A methionine on a helix of the target, a bacterial DUF1844 domain-containing protein, lay at the heart of the site studied here. Around it were nonpolar side chains, a polar patch with an aspartate and an arginine, and loops bearing prolines. The binder was a helical miniprotein of 87 residues.

Target sequence: MSEKAVLPEVTFTTFIMSLNTSCLVCLGELPEPSSGETKKDLACAKHTIDTLEMLKQKTKGNLEKEEEDLLSHILYDLKMRYVKALK

Starting binder sequence: SYLEREKQKMLAYIDIQIEFSARDIAGYKADLEEIGDKDPDLREATESSVIAYTLFIKIAKQVRRVVTEQPSLELIAAARGFLRPGQ

Computed backbone of the complex, before any changes:
């Protein structure tokens, strides 16, 4: 039997990590995939942080401990990076 | 070709994501050394971040395999959405 490559399963963790990546691109800490260039877009970064905060509120009481810890840590880290990017 | 160019851009982006994630892991491990036993909740959250980024690297490698083995414009677009939703 031949093995076929398939995209990985979507989980809460993989989705949150995807949003973290998007925010890092907006903060200019990762290059934009289409151009290979880095550029700060602080409005995009703030929008992504606000999205993660909304998800935290909507999922309150419904997350596994590990998921809750990840989301809280990522939000803290991105907010710190956002504040540093304002300077 | 256009497909081959888009394939190579996506592979390069995935490789950059893996590299940056590995640097983030190193940073979190350095944070764990500094935290020590002083703040058990922060330590646990930081350990969760190491686990999450390690999982993300594994997932990114699986996506890289999919893009390598069966490239198509539809598949590359799906992989892009999976890795950076909303862009």
């Amino acid at each position: 039997m031949s093995e076929k490559a398939v995209l990985p399963e979507v989980t809460f963790t993989t989705f949150i990590m995807s949003l973290n990546t998007s925010c890092l691109v907006c903060l200019g800490e990762l290059p934009e995939p289409s151009s290979g260039e880095t550029k700060k877009d602080l409005a995009c970064a703030k929008h992504t942080i606000d999205t993660l905060e909304m998800l935290k509120q909507k999922t309150k009481g419904n997350l596994e401990k590990e998921e809750e810890d990840l989301l809280s840590h990522i939000l803290y880290d991105l907010k710190m990076r956002y504040v540093k990017a304002l300077k | 070709s256009y497909l081959e160019r888009e394939k190579q851009k996506m592979l390069a982006y995935i490789d950059i994501q893996i590299e940056f994630s590995a640097r983030d892991i190193a940073g979190y491990k350095a944070d764990l050394e500094e935290i020590g036993d002083k703040d058990p909740d922060l330590r646990e959250a930081t350990e969760s971040s190491v686990i999450a980024y390690t999982l993300f690297i594994k997932i990114a490698k699986q996506v890289r395999r999919v893009v390598t083995e069966q490239p198509s414009l539809e598949l590359i677009a799906a992989a892009r959405g999976f890795l950076r939703p909303g862009q």

All structures and binding effects described here came from computation, not measurement. Each mutant was made from, and compared with, the parent sequence, meaning the best binder up to that point. All substitutions were in the binder.

## Position 52

The first mutant changed A to I at position 52, in the second helix, where alanine touched target M17 and L70. With isoleucine in place, predicted binding was stronger than for the starting sequence. The larger side chain kept target M17 and reached H73 and I74 instead of L70, probably filling the space between the helices more fully. Binder S49 and Y53 also gained hydrogen bonds to target D77. The substitution was carried forward.

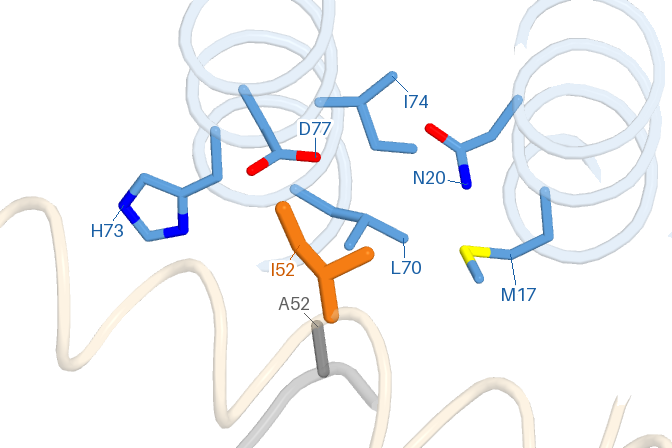
A to I at position 52 near target M17, H73 and I74, with the old binder overlaid on the new pose, the old side chain gray, the new one orange and target residues blue. Each close-up shows one of several predicted models, with close polar atoms joined by dashes; the text counts only contacts that most of the models share.

## Position 48

S to G at position 48 removed a second-helix serine that lay against target H73 and hydrogen-bonded to it. In the model, this rendered the binder far stickier toward the target. Glycine only grazed the histidine, but binder I52 and Y53 now rested against target D77. Losing the side chain may have let the helix seat more closely. This mutant became the parent sequence.

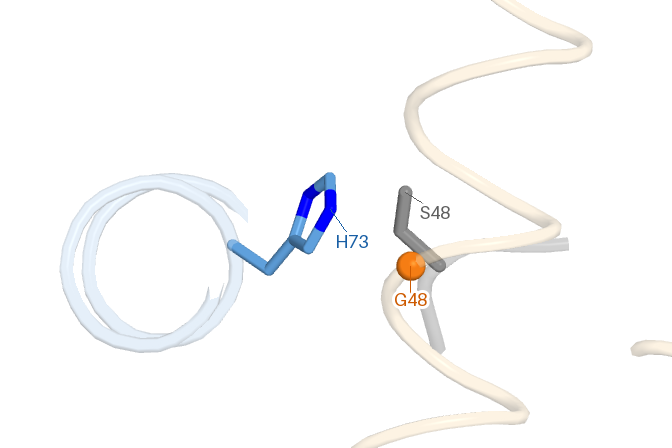
S to G at position 48, beside target H73.

## Position 85

P to W at position 85 replaced a proline in the binder's tail that touched target S18. Relative to the parent sequence, this did not alter the predicted association. Tryptophan met target P33 instead, apparently trading one contact for another of similar worth, and was not kept.

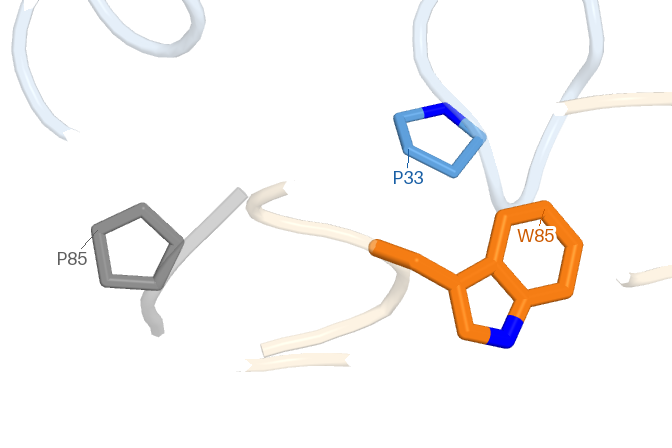
P to W at position 85 near target P33, with the old binder overlaid on the new pose.

## Positions 56 and 83

F to S at position 56 was paired with L to F at position 83. The old phenylalanine lay against target M17, while the leucine, in the third helix, only brushed target S18 and T21. With both substitutions in place, computed binding was stronger than for the parent sequence.

Binder S56 scarcely reached the methionine, but F83 settled against target T21 and formed a backbone-to-backbone hydrogen bond with target S22, to which binder R84 also bonded. Better seating of the third helix could explain the gain, although neither substitution was tested alone. Both were carried forward.

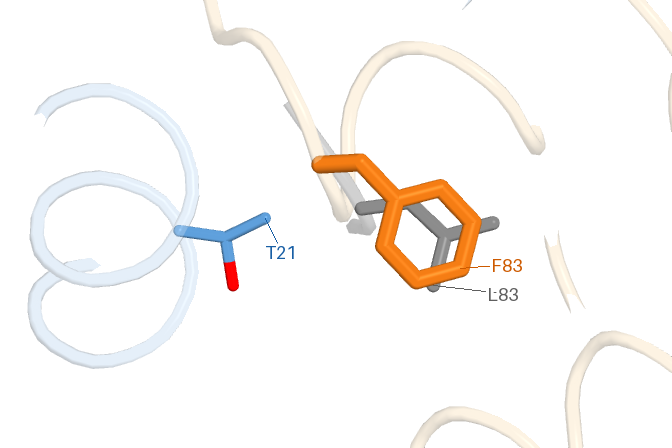
L to F at position 83, beside target T21.

## Position 24

D to E at position 24 lengthened a first-helix side chain that formed a salt bridge with target R81. The modelled binder was no more or less sticky. Glutamate kept the bridge, suggesting that the flexible arginine could accommodate either length. The parent sequence retained aspartate.

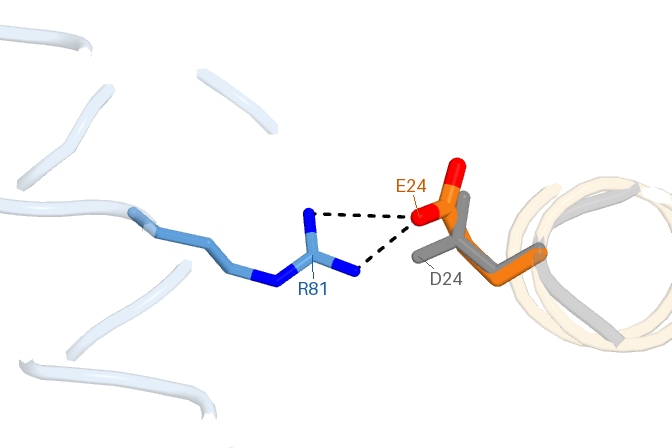
D to E at position 24, beside target R81.

## Position 63

V to F at position 63 enlarged a second-helix residue resting on L7 and P8 in the target's N-terminal loop. The substitution left the predicted association about the same. Phenylalanine touched the same pair, while binder F82 shifted from them to target M17 and S18, so contact seemed mostly redistributed. Valine stayed.

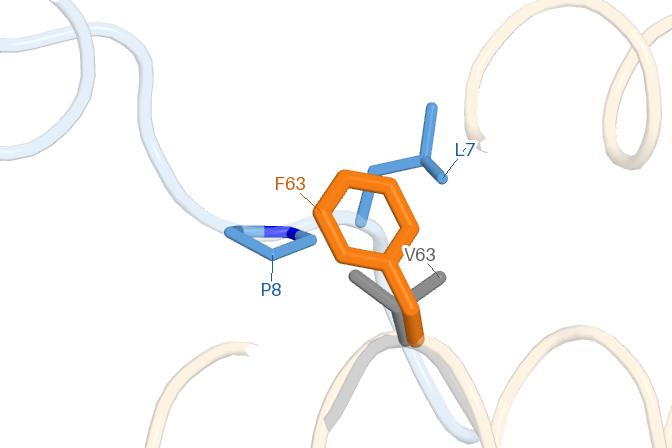
V to F at position 63, beside target L7 and P8.

## Positions 63 and 66

V to F at position 63 was next combined with V to A at position 66. The first valine touched target L7 and P8, and the second A5, V6 and L7. With both changes in place, predicted binding was about that of the parent sequence, which was retained. Binder F63 kept its partners, while A66 only skimmed target A5 and V6. The loop appeared to tolerate different distributions of nonpolar bulk.

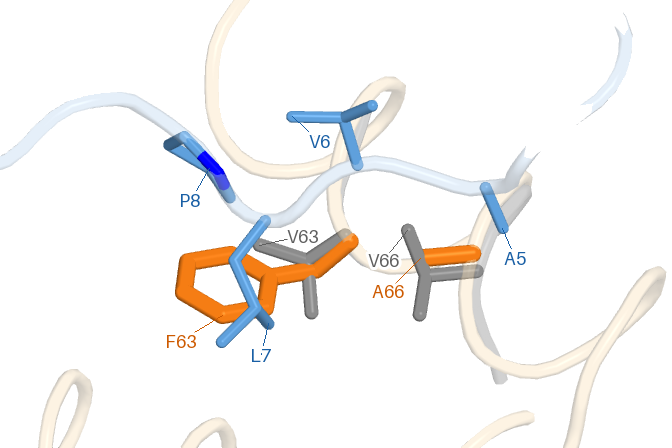
V to F at position 63 and V to A at position 66, along target A5, V6, L7 and P8.

## Position 84

R to S at position 84 removed a tail arginine that touched target V25 and P33, hydrogen-bonded to S22 and formed a salt bridge with E32. In the calculation, the binder was about as sticky as before. Serine made only glancing contact with target S18 and S22. Binder F82 gained target V10 and T14, which may have compensated, and surface salt bridges often yield little because water competes for the charges. The substitution was not kept.

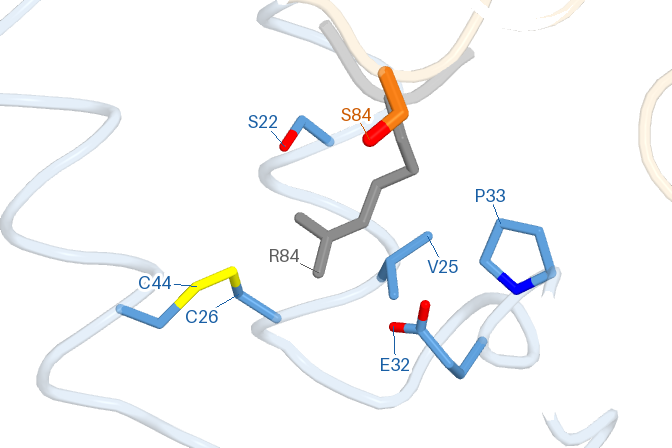
R to S at position 84, near target S22, V25, E32 and P33.

## Position 66

V to A at position 66, now alone, shortened the side chain lying along target A5, V6 and L7. This did not appreciably alter the computed association. Alanine lost the leucine but held the other partners, and binder E69 reached target A5, so the valine's extra bulk seemed dispensable. The parent sequence stood.

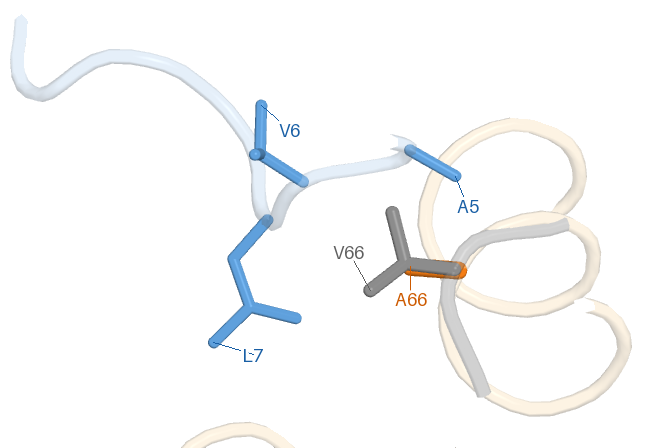
V to A at position 66, beside target A5, V6 and L7.

## Positions 52 and 63

I to A at position 52 came with V to M at position 63. Isoleucine had touched target M17, H73, I74 and D77, and valine target L7 and P8. With this pair in place, predicted binding was weaker than for the parent sequence, and the mutant was dropped. Binder A52 hardly reached the target helices, and M63 kept only target P8. The alanine was the likelier cause, since it reversed an earlier gain.

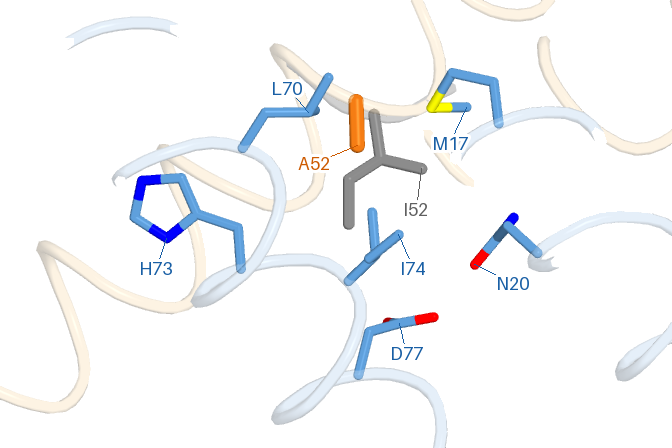
I to A at position 52, near target M17, L70, H73, I74 and D77.

## Positions 2 and 63

Y to R at position 2 accompanied V to M at position 63. Tyrosine had no lasting target contact, whereas valine met target L7 and P8. The modelled binder was neither more nor less sticky, and neither change was kept. Arginine also lacked a stable partner, and methionine kept both of valine's. This tolerance of methionine pointed further to position 52 as the source of the preceding loss.

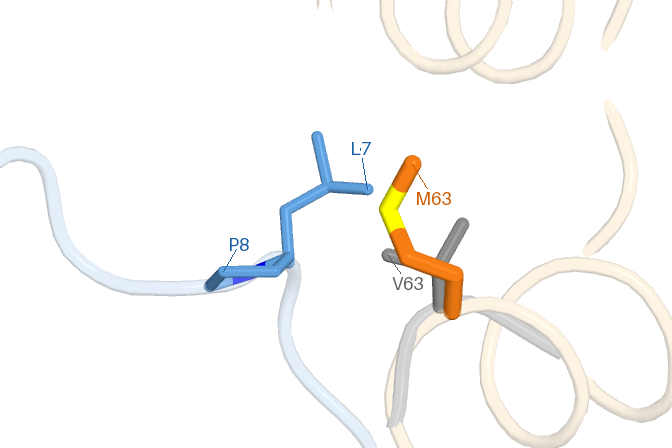
V to M at position 63, beside target L7 and P8.

## Position 56

S to Q at position 56 extended a side chain that only grazed target M17. Relative to the parent sequence, the predicted association was essentially unchanged. Glutamine lay against the methionine and hydrogen-bonded to target T21, gains perhaps offset by the cost of ordering and dehydrating its amide. Serine stayed.

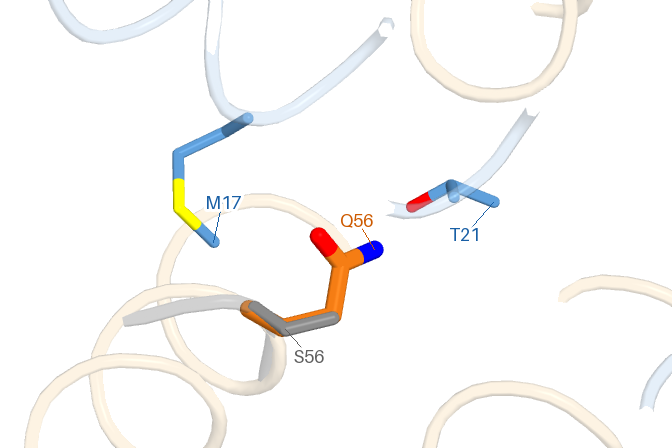
S to Q at position 56, beside target M17 and T21.

## Position 24 revisited

D to P at position 24 replaced the aspartate paired with target R81. With proline in place, computed binding was weaker than for the parent sequence. The salt bridge vanished, along with hydrogen bonds from binder Y28 to target D77 and R81 and from binder S49 to D77. Proline lacks both a charge and a backbone amide hydrogen, so it may have disturbed the helix as well as the polar network. It was not kept.

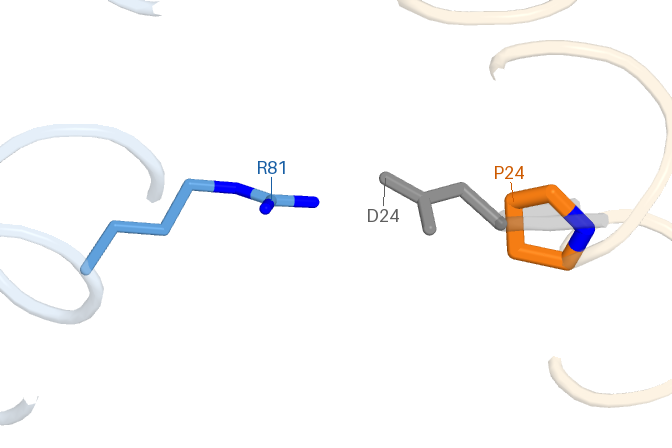
D to P at position 24, near target R81.

## Position 28

Y to K at position 28 removed a first-helix tyrosine that hydrogen-bonded to target D77 and R81. The binder was predicted to be about as sticky as the parent sequence. Lysine lost those bonds and brought a positive charge near the arginine, so the contacts did not explain the tolerance. Tyrosine was retained.

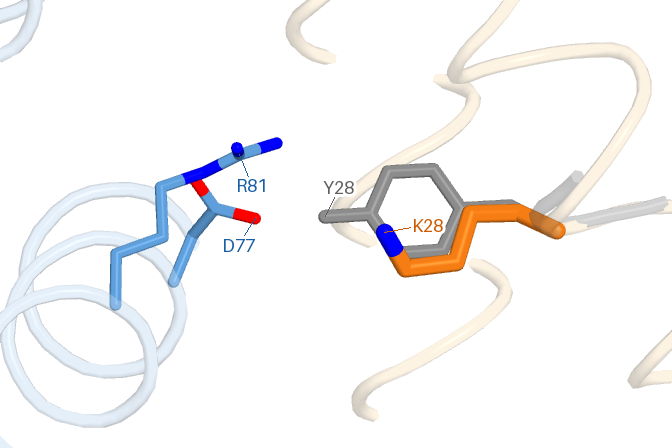
Y to K at position 28, near target D77 and R81.

## Positions 70 and 82

Q to V at position 70 was combined with F to H at position 82. The glutamine, in a loop, touched target K4 and hydrogen-bonded to the backbone of A5, while the third-helix phenylalanine rested on target L7 and P8. Together the substitutions greatly weakened the predicted association and were discarded.

Neither new residue held a steady contact, and binder V63 lost target L7 while binder F83 lost target T21 and S22. A more polar ring may have loosened this nonpolar cluster, but the effects of the substitutions were not separated.

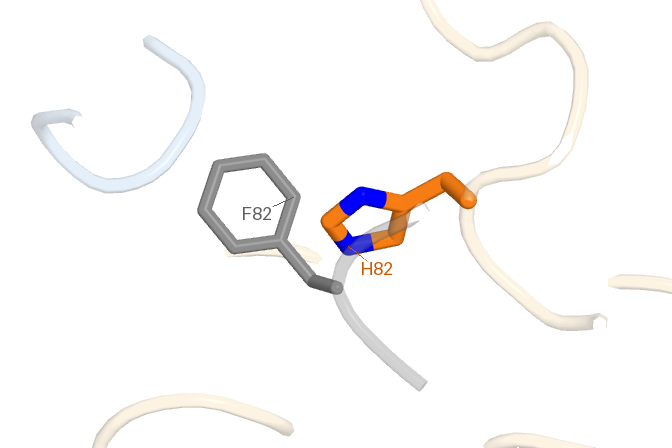
F to H at position 82, with the old binder overlaid on the new pose and no target residue close enough to draw.

## Position 44

E to W at position 44 replaced a second-helix glutamate that brushed target H73. With tryptophan in place, modelled binding was about the same as for the parent sequence. The ring lay against target S72 and H73, but contact at this edge apparently added little. Glutamate stayed.

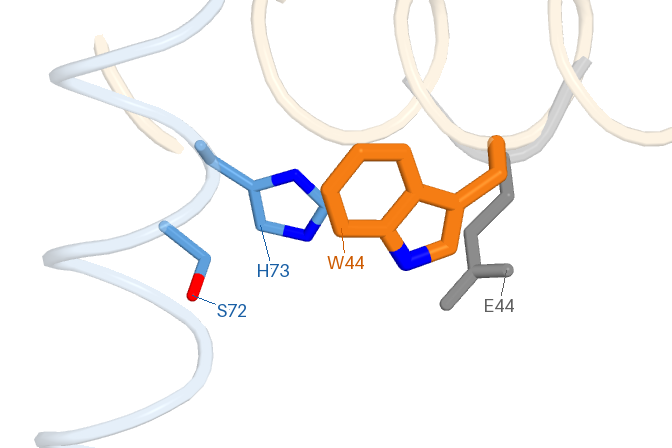
E to W at position 44, beside target S72 and H73.

## Positions 56 and 70

S to M at position 56 came with Q to K at position 70. Serine had grazed target M17, and glutamine had engaged target K4 and A5. The pair left the binder's computed stickiness much as it was and was not kept. Methionine lightly touched target M17, N20, T21 and L24, and lysine scarcely reached target A5. The glutamine's contacts thus seemed dispensable, hinting that position 82 mattered more in the earlier large loss.

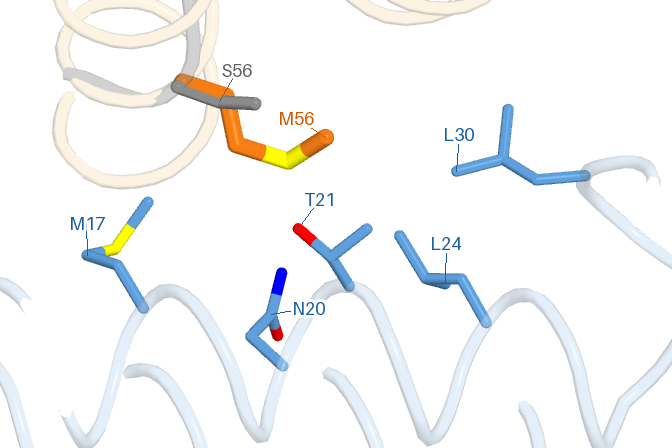
S to M at position 56, near target M17, N20, T21 and L24.

## Position 85 revisited

P to I at position 85 replaced a proline that, in this parent sequence, touched target F15 and S18. The substitution did not alter the predicted association. Like tryptophan, isoleucine moved to target P33, suggesting that the tail had several comparable resting places. Proline was retained.

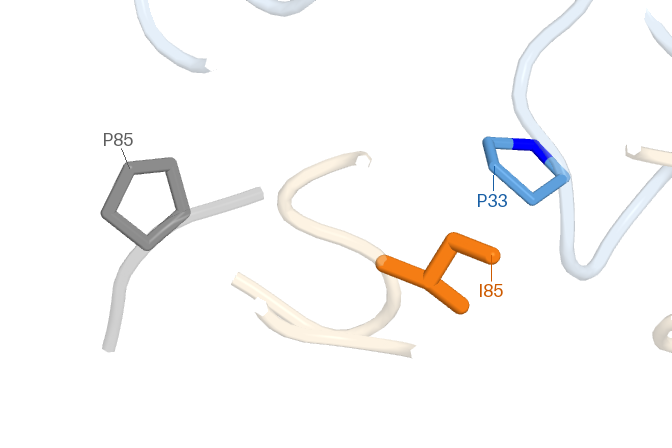
P to I at position 85 near target P33, with the old binder overlaid on the new pose.

## Positions 20 and 85

F to K at position 20 was paired with P to Y at position 85. The first-helix phenylalanine had touched target L24, E29 and L30, and the proline target F15 and S18. With both changes in place, predicted binding was about that of the parent sequence, and neither was kept. Lysine formed a salt bridge with target E29 but lost L24 and approached the like charge of R81, effects that may have cancelled. Tyrosine met target F15 and L19 and made a backbone hydrogen bond to S22.

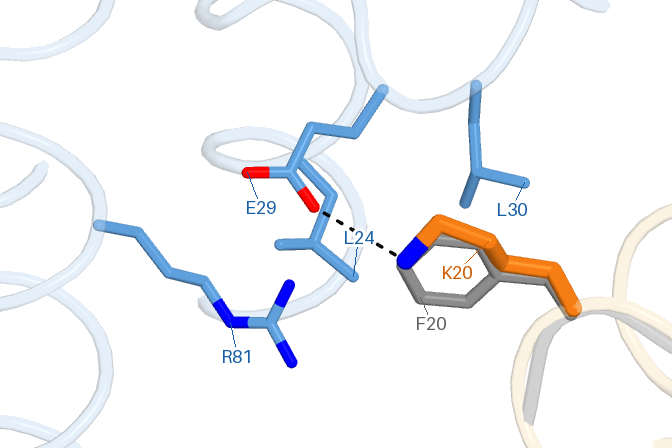
F to K at position 20, near target L24, E29, L30 and R81.

## What the target favored

The best design carried S to G at position 48, A to I at position 52, F to S at position 56 and L to F at position 83. It was predicted to bind far better than the start, with a confidently modelled interface.

Final binder sequence: SYLEREKQKMLAYIDIQIEFSARDIAGYKADLEEIGDKDPDLREATEGSVIIYTLSIKIAKQVRRVVTEQPSLELIAAARGFFRPGQ

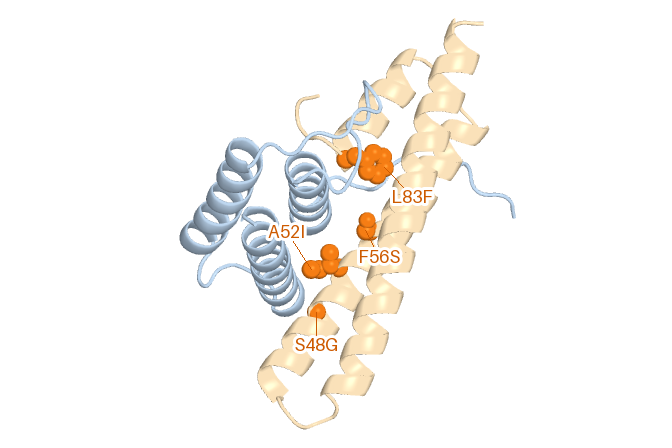
The final complex, with the target pale blue, the binder pale orange and side chains that differ from the start as orange spheres.

The predictions favored a close fit of the binder's second helix, with glycine at position 48 opposite target H73 and a branched nonpolar side chain at position 52 against target M17, H73 and I74. They also favored an acid of either length at position 24 facing target R81, and phenylalanine at position 83 against target T21, a gain seen only together with serine at position 56. A nonpolar ring at position 82 probably helped hold the interface as well.

Positions 63 and 66 accepted nonpolar side chains of different sizes, and positions 20, 28, 44, 84 and 85 tolerated the changes tried without benefit. The predictions argued against alanine at position 52, proline at position 24, and the combination of valine at position 70 with histidine at position 82.